# Nanobody variants against an FCD domain-containing protein

The target, an FCD domain-containing protein: MTLAELKDNYDLRSLLESYALEKNFPNLDPQLANDYGIKFQEILAKHDWQAYLKLDELFHVFLTENTGNPTLQRTIDLLRTQTNRMRYAIVDNDRCMKSSVQEIMDIISAVEKKDILLASNALKKHIKNVYDWEQQFLQK

The starting nanobody, numbered sequentially along its chain: EVQLVESGGGLVQPGRSLTLSCAASGFTSSINAMGWYRQAPGKQRELVAAINDPIAHYADSVKGRFTISRDNAKNSIYLQMNSLRPEDTALYYCAALDSEDLRIYWGQGTQVTVSS

Predicted starting complex, target first:
Amino acid sequence: MTLAELKDNYDLRSLLESYALEKNFPNLDPQLANDYGIKFQEILAKHDWQAYLKLDELFHVFLTENTGNPTLQRTIDLLRTQTNRMRYAIVDNDRCMKSSVQEIMDIISAVEKKDILLASNALKKHIKNVYDWEQQFLQK
Amino acid sequence: EVQLVESGGGLVQPGRSLTLSCAASGFTSSINAMGWYRQAPGKQRELVAAINDPIAHYADSVKGRFTISRDNAKNSIYLQMNSLRPEDTALYYCAALDSEDLRIYWGQGTQVTVSS
Repeated sequence: MTLAELKDNYDLRSLLESYALEKNFPNLDPQLANDYGIKFQEILAKHDWQAYLKLDELFHVFLTENTGNPTLQRTIDLLRTQTNRMRYAIVDNDRCMKSSVQEIMDIISAVEKKDILLASNALKKHIKNVYDWEQQFLQK
Repeated sequence: EVQLVESGGGLVQPGRSLTLSCAASGFTSSINAMGWYRQAPGKQRELVAAINDPIAHYADSVKGRFTISRDNAKNSIYLQMNSLRPEDTALYYCAALDSEDLRIYWGQGTQVTVSS
């Protein structure tokens, strides 16, 4: 995967995941979002990168899954799968995990406040920051 | 420079209607989403309505009474507020998300007071 292909992938993810989040927003249970936050903090404290990657996948599905458009979810899943090798290749995974968990907590906070503008913005910032971590692998 | 200018606030009696306007200028990129927030004395600022075409969202307390709309040609949003209640009394802020820098920009606010 070239740097240009990675950027194109993340541009599409930003558009589609934020749209899906906005469509799914009335269906999000703030208590379930809070439960995810607790699990992320436990995983961060244990420095468990593999557990983080699995929970991150589940959390992104939670944010976007109930839109009434299964084609949208399948497309998002495809885009995430295309970058999976990059995610597993991040060398400084503890620093990435610490940064990413904070970004995820910002999304969770916005869901708890029922504030879609903050939630959508926090998700886009998180996707951009993940791209920044993964592009470093291609530049090295 | 980025500016959001609200207008249309005022003093109205309960049960009456009011339309707020917000004009956006100074953005060099596409505005992705816009919305209305309000802050009552002693309370936290809360989202009232947001629009990211074609999707609109409303706080539960205003559903069925308030309508957000957008005129993309003028970079403006409007809030039609019907059946106003004393609980709607607040300073109303326009907000816009810039699609490139991912910052939320805020207006100065326009006061809405619903009182007998």

All structures and binding effects described here were computed, not measured.

## 1. N32D/A33Y

The first candidate changed two neighbors in the binder's CDR1. Asn32 had only grazed target Lys124, and Ala33 had only grazed target Leu117.

The result was a large predicted gain, and this candidate became the working design. Asp32 formed a salt bridge with Lys124, while Tyr33 hydrogen-bonded to target Glu22 and lay against Glu22, Ile116, Leu117 and Ser120. Binder Ile55 shifted its contact from target Lys23 to Glu22. Charge pairing or broader packing could each have helped, but their shares could not be separated.

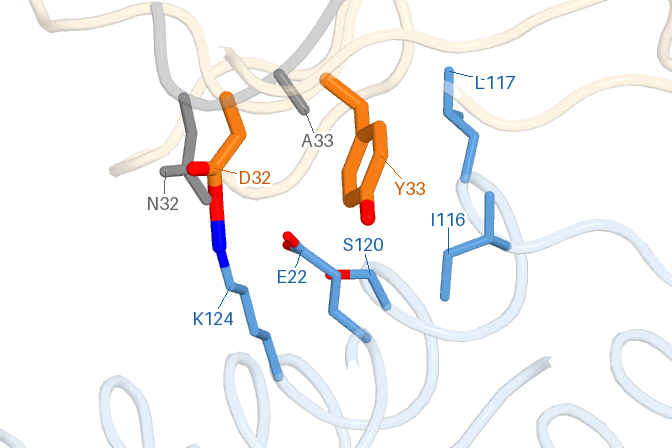
N32D/A33Y, with old side chains gray, new ones orange, and target Glu22, Ile116, Leu117, Ser120 and Lys124 blue. These views use one predicted model apiece and draw its polar contacts as dashes; the description keeps to bonds found in a majority of the models.

## 2. L97E

In CDR3, Leu97 had rested against target Asn121 and was changed to glutamate.

The calculation favored the change, and it was carried forward. Glu97 kept that contact, adding a hydrogen bond to Asn121 and a salt bridge with target Lys124, although binder Asn52 lost its hydrogen bond to target Glu22. A carboxylate probably suited the neighboring amide and positive charge better than a hydrocarbon did.

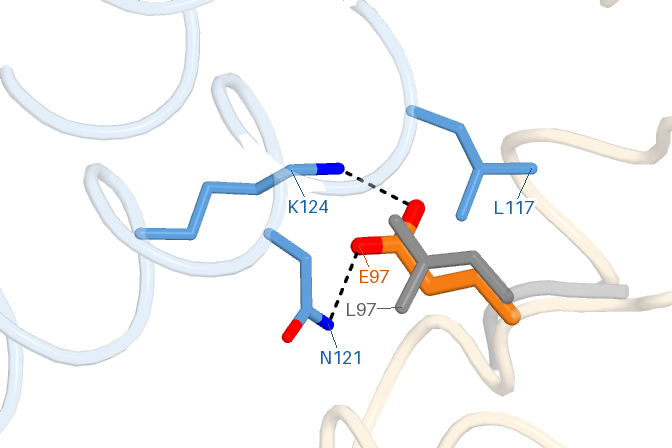
L97E beside target Leu117, Asn121 and Lys124.

## 3. I104N

Asparagine replaced CDR3 Ile104, which had contacted target Leu117 and Asn121 in the working design.

This brought a large predicted loss and was discarded. No reliable binding arrangement emerged, so new contacts could not be assigned. A polar amide was likely a poor substitute for isoleucine against the hydrophobic Leu117.

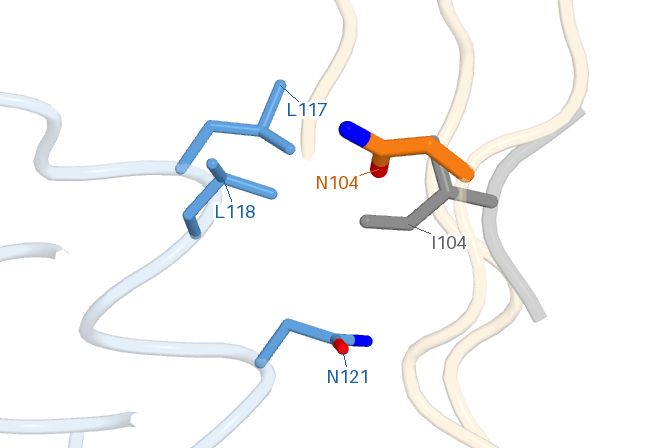
I104N overlaid on the working design's pose, near target Leu117, Leu118 and Asn121.

## 4. G35D/L102W/I104L

Gly35 in CDR1 had scarcely reached target Leu117. In CDR3, Leu102 had lain along target Lys124 and Lys125, its backbone hydrogen-bonded to Asn121, while Ile104 had met Leu117 and Asn121.

The candidate was strongly disfavored by the calculation and could not be placed with confidence. A charge near Leu117, the bulk of tryptophan or altered branching at position 104 might have been responsible.

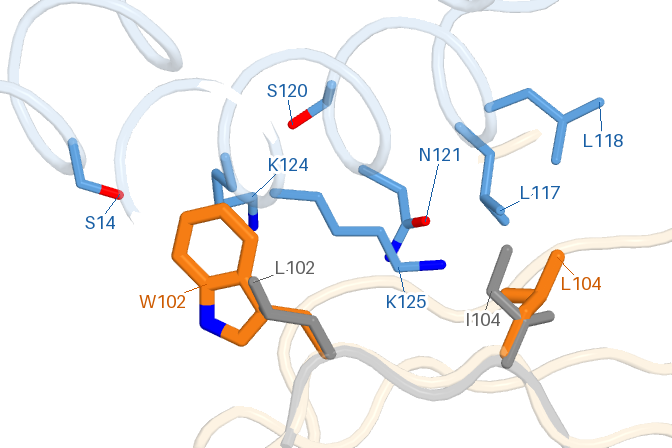
L102W/I104L superimposed on the working design's pose, with target residues including Leu117, Asn121, Lys124 and Lys125.

## 5. Y33D/I55T/H57S

Three binder side chains were shortened. Tyr33 had hydrogen-bonded to target Glu22 and covered Ile116, Leu117 and Ser120. In CDR2, Ile55 had touched Glu22 and His57 had touched Ile116.

A large predicted loss left the working design unchanged. There was no dependable pose to inspect, but reduced packing and an acid near Glu22 were plausible causes.

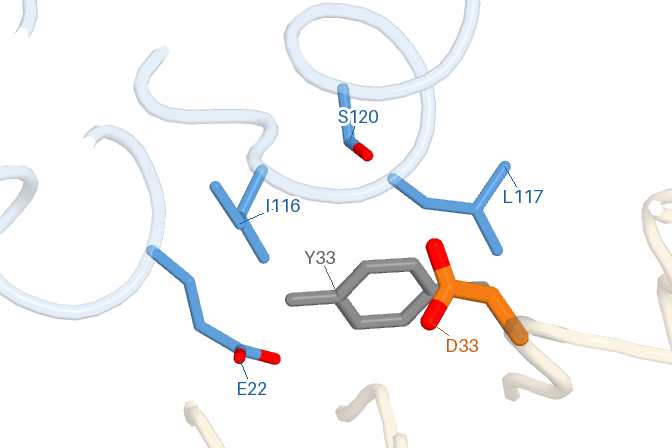
Y33D laid onto the working design's pose, among target Glu22, Ile116, Leu117 and Ser120.

## 6. D32N/Y33W/L102Y

This candidate altered binder Asp32, the partner of target Lys124; Tyr33, which bridged target Glu22 and the patch around Leu117; and Leu102, beside target Lys124 and Lys125.

Predicted binding was about the same, and the changes were not kept. Asn32 gave up the salt bridge, and binder Ile55 lost contact with Glu22. Trp33 hydrogen-bonded to target Glu22 and Ser120, while Tyr102 preserved leucine's contacts and added a hydrogen bond to target Ser14. These effects may have cancelled, or each may have been small.

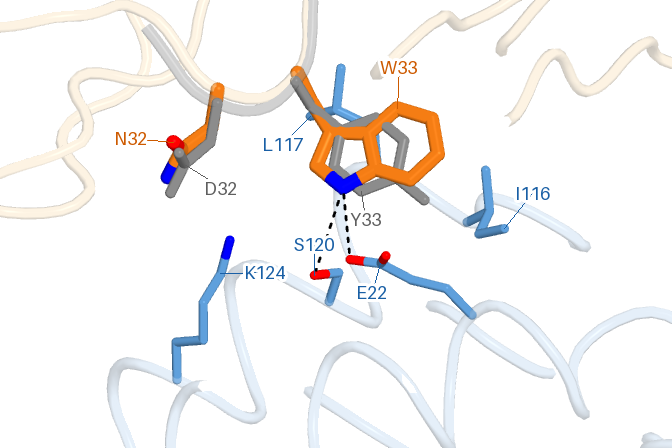
D32N/Y33W with target Glu22, Ile116, Leu117, Ser120 and Lys124.

## 7. E100N

Glu100 in CDR3, which had made no lasting contact with the target, became asparagine.

The calculation was indifferent, so Glu100 stayed. Asn100 found no steady partner either, suggesting that this position contributed little to the interface.

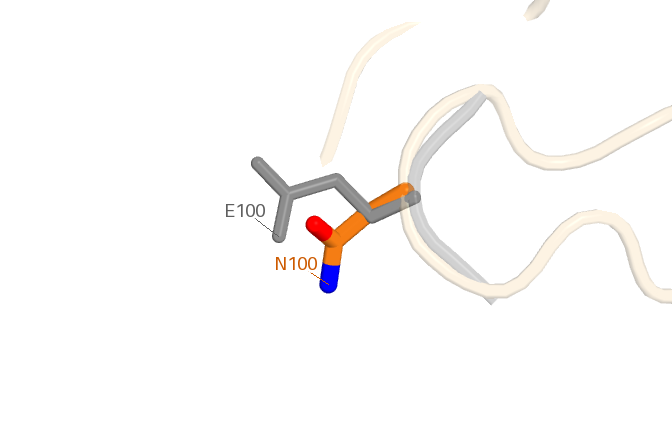
E100N, with no target residue near enough to be drawn.

## 8. D32N/A50Q/L102F

Ala50 in CDR2 had sat against target Leu117. It was changed together with binder Asp32, paired with target Lys124, and binder Leu102, which met Asn121, Lys124 and Lys125.

The predicted loss was large, with no trustworthy pose, and the candidate was dropped. Candidate 6 had tolerated Asn32 and an aromatic residue at 102, so crowding by Gln50 was the leading suspect, though it was not tested alone.

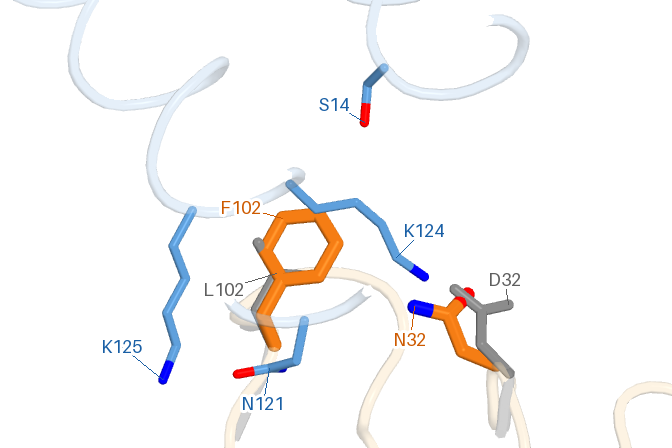
D32N/L102F overlaid on the working design's pose, near target Ser14, Asn121, Lys124 and Lys125.

## 9. Y33A/H57Y/R103K

Binder Tyr33, which had contacted target Glu22, Ile116, Leu117 and Ser120, returned to alanine. Of the other binder residues changed, His57 had touched Ile116, and Arg103 had lacked a steady target partner.

The combination gave a predicted gain and became the working design. Ala33 touched only Leu117, Tyr57 reached target Phe25 as well as Ile116, and Lys103 remained without a partner. Binder Asn52 now leaned on Glu22 and hydrogen-bonded to it, while binder Ile55 regained target Lys23. Aromatic packing and a closer CDR2 fit may have outweighed the loss of Tyr33, but no single change could be credited.

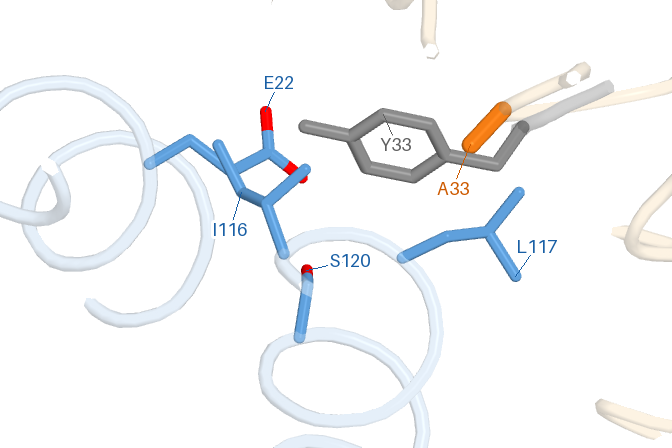
Y33A facing target Glu22, Ile116, Leu117 and Ser120.

## 10. I55H/E97T

Binder Ile55 had nestled against target Tyr19, Glu22 and Lys23. Binder Glu97 had held target Asn121 by a hydrogen bond and Lys124 by a salt bridge.

The pair was disfavored by the calculation and set aside. His55 merely brushed Tyr19, and Thr97 touched target Leu117 and Asn121 without either polar link. Binder Tyr57 also lost target Phe25, among other shifts. Poorer CDR2 packing, the missing polar links or both could explain the loss.

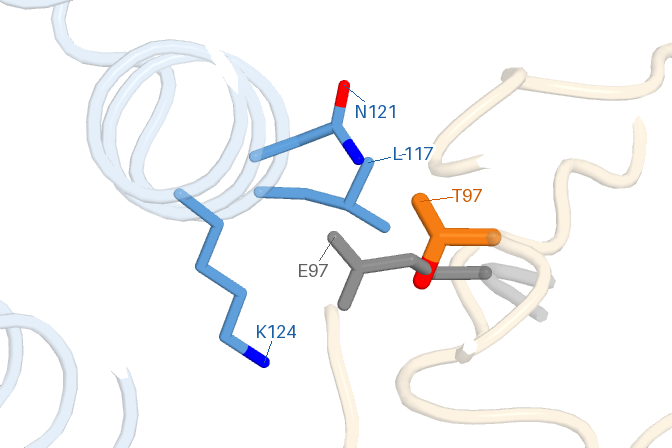
E97T beside target Leu117, Asn121 and Lys124.

## 11. N52D/Y57F

Both changes lay in CDR2, where Asn52 had hydrogen-bonded to target Glu22 and Tyr57 had rested on target Phe25 and Ile116.

The prediction hardly moved, and the working design stood. Phe57 kept both contacts, suggesting that the ring mattered more than the hydroxyl. Asp52 lost the hydrogen bond and put a negative charge near Glu22; the contacts did not explain why this was tolerated.

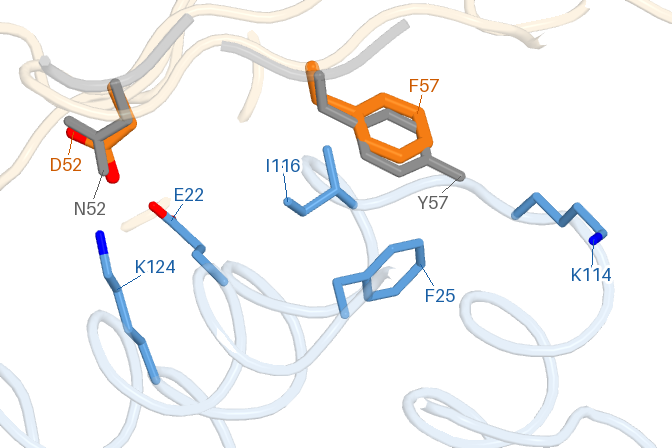
N52D/Y57F with target residues including Glu22, Phe25 and Ile116.

## 12. G35L/Y57E/L102Y

In the binder, Gly35 had made only glancing contact with target Leu117, Tyr57 had covered target Phe25 and Ile116, and Leu102 had flanked target Lys124 and Lys125.

The calculation strongly disfavored this candidate and produced no convincing pose. Tyr102 had been tolerated in candidate 6, so bulk at 35 or a charge at 57 facing hydrophobic residues seemed likelier causes.

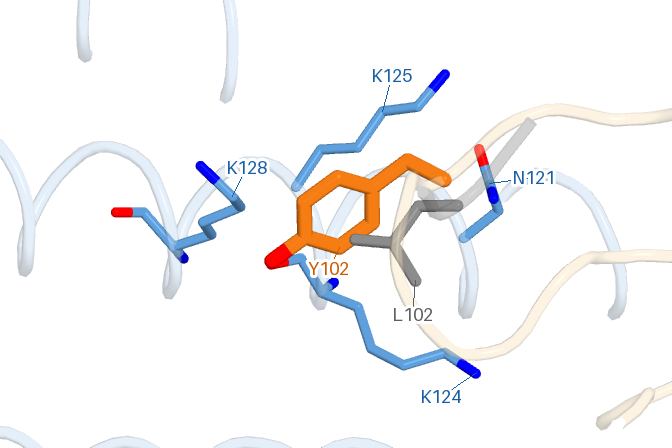
L102Y superimposed on the working design's pose, near target Asn121, Lys124, Lys125 and Lys128.

## 13. D32N/A56I/D101T

Of these binder residues, only Asp32 had a steady target contact, its salt bridge with Lys124.

Neither a gain nor a loss was predicted, and nothing was carried forward. Asn32 only skimmed Lys124, while Ile56 and Thr101 made no lasting contacts. As in candidate 6, the salt bridge appeared dispensable, perhaps because binder Glu97 also paired with that lysine.

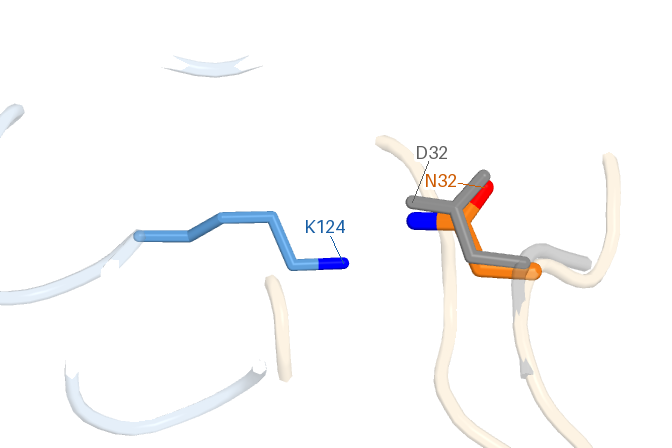
D32N next to target Lys124.

## 14. D32E/A33K/L102D

Charged residues replaced binder Asp32, paired with target Lys124; Ala33, against target Leu117; and Leu102, alongside target Lys124 and Lys125.

A large predicted loss ruled the candidate out. Glu32 and Asp102 both formed salt bridges with Lys124, and Lys33 formed one with target Glu22. However, Glu32 also approached Glu22, and Lys33 approached Lys124. Position 102 lost Lys125, and binder Ile55 lost target Tyr19 and Glu22. Like-charge repulsion and lost packing probably outweighed the added ion pairs.

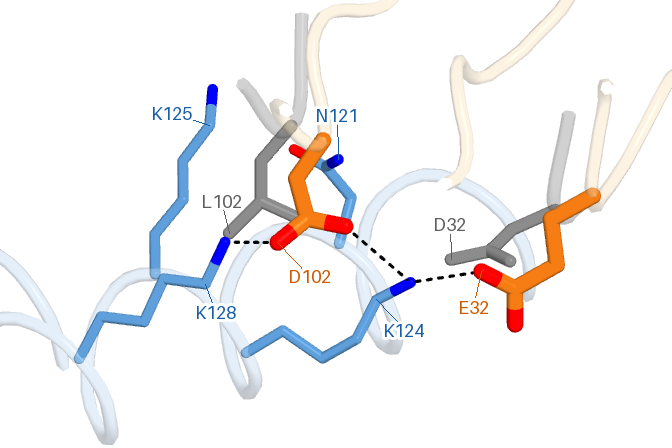
D32E/L102D with target Asn121, Lys124, Lys125 and Lys128.

## 15. M34W/L102T/I104T

Met34 in CDR1 had hardly touched target Leu117. In CDR3, Leu102 had lain against target Lys124 and Lys125, and Ile104 against Leu117 and Asn121.

These changes were heavily disfavored by the calculation and were not kept. Trp34 remained marginal, Thr102 kept its backbone hydrogen bond but lost Lys124, and Thr104 only grazed Asn121. Binder Glu97 also lost both polar links. The smaller, more polar threonines may have loosened CDR3, consistent with candidate 3.

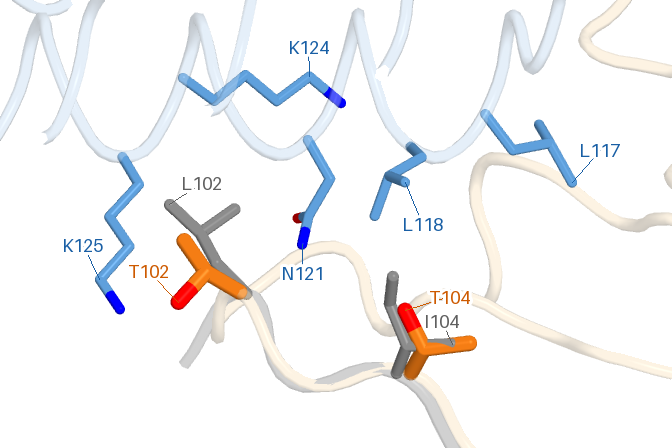
L102T/I104T near target Leu117, Leu118, Asn121, Lys124 and Lys125.

## 16. A33V/N52V

Valine replaced both binder Ala33, which had touched target Leu117, and binder Asn52, which had hydrogen-bonded to target Glu22.

The outcome was a large predicted loss without a reliable pose, so the working design remained. Larger residues at 33 and loss of that hydrogen bond had both been tolerated before. Valine's branching near the backbone might have fitted poorly, but the cause stayed unresolved.

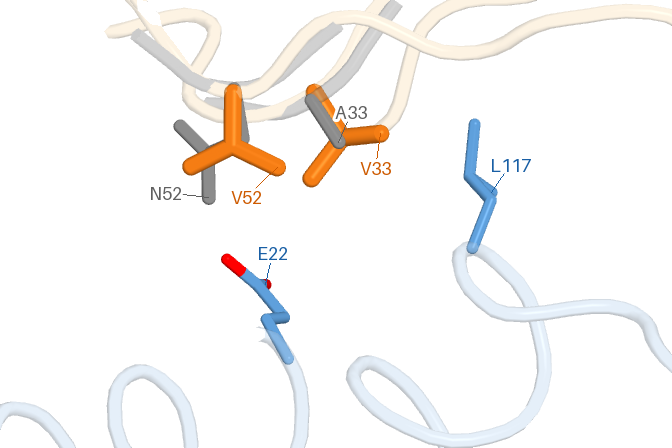
A33V/N52V laid onto the working design's pose, beside target Glu22 and Leu117.

## What the predictions favored

The best design overall was candidate 9: EVQLVESGGGLVQPGRSLTLSCAASGFTSSIDAMGWYRQAPGKQRELVAAINDPIAYYADSVKGRFTISRDNAKNSIYLQMNSLRPEDTALYYCAAEDSEDLKIYWGQGTQVTVSS

It differed from the start by N32D/H57Y/L97E/R103K and showed a large predicted gain over it, with a confidently modelled interface.

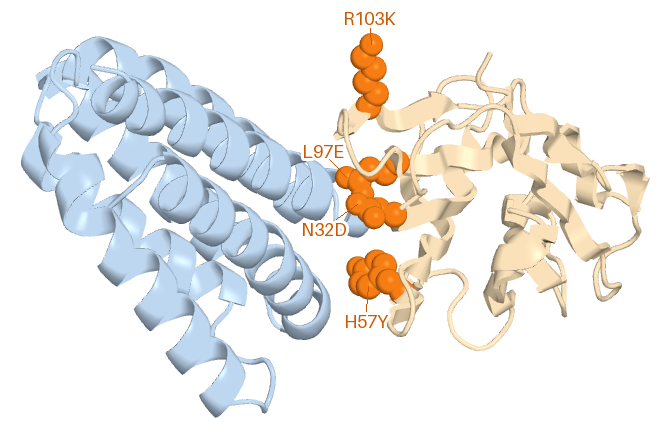
The final complex, with the target pale blue, the binder pale orange and side chains that differ from the start as orange spheres.

In CDR3, the predictions favored glutamate at 97 to engage target Asn121 and Lys124, and hydrophobic isoleucine at 104 against Leu117. These preferences rested on single changes and were the best supported. Combined changes suggested leucine or tyrosine at 102 along the target lysines, an aromatic ring at 57 against target Phe25 and Ile116, and isoleucine at 55 against target Tyr19, Glu22 and Lys23.

Binder position 33 accepted alanine or a large aromatic residue depending on context, while 32 and 52 tolerated asparagine or aspartate. In the framework, Tyr37 and Leu47 met target Asp115, and Asp60 paired with target Lys114, but none was varied.

The predictions argued against small polar residues at 104 and, less certainly, at 102. Candidates that enlarged Gly35 or Ala50, put an acid at 57, or placed valines at 33 and 52 were also disfavored. Added salt bridges brought no predicted benefit when they came with like-charge neighbors and lost packing.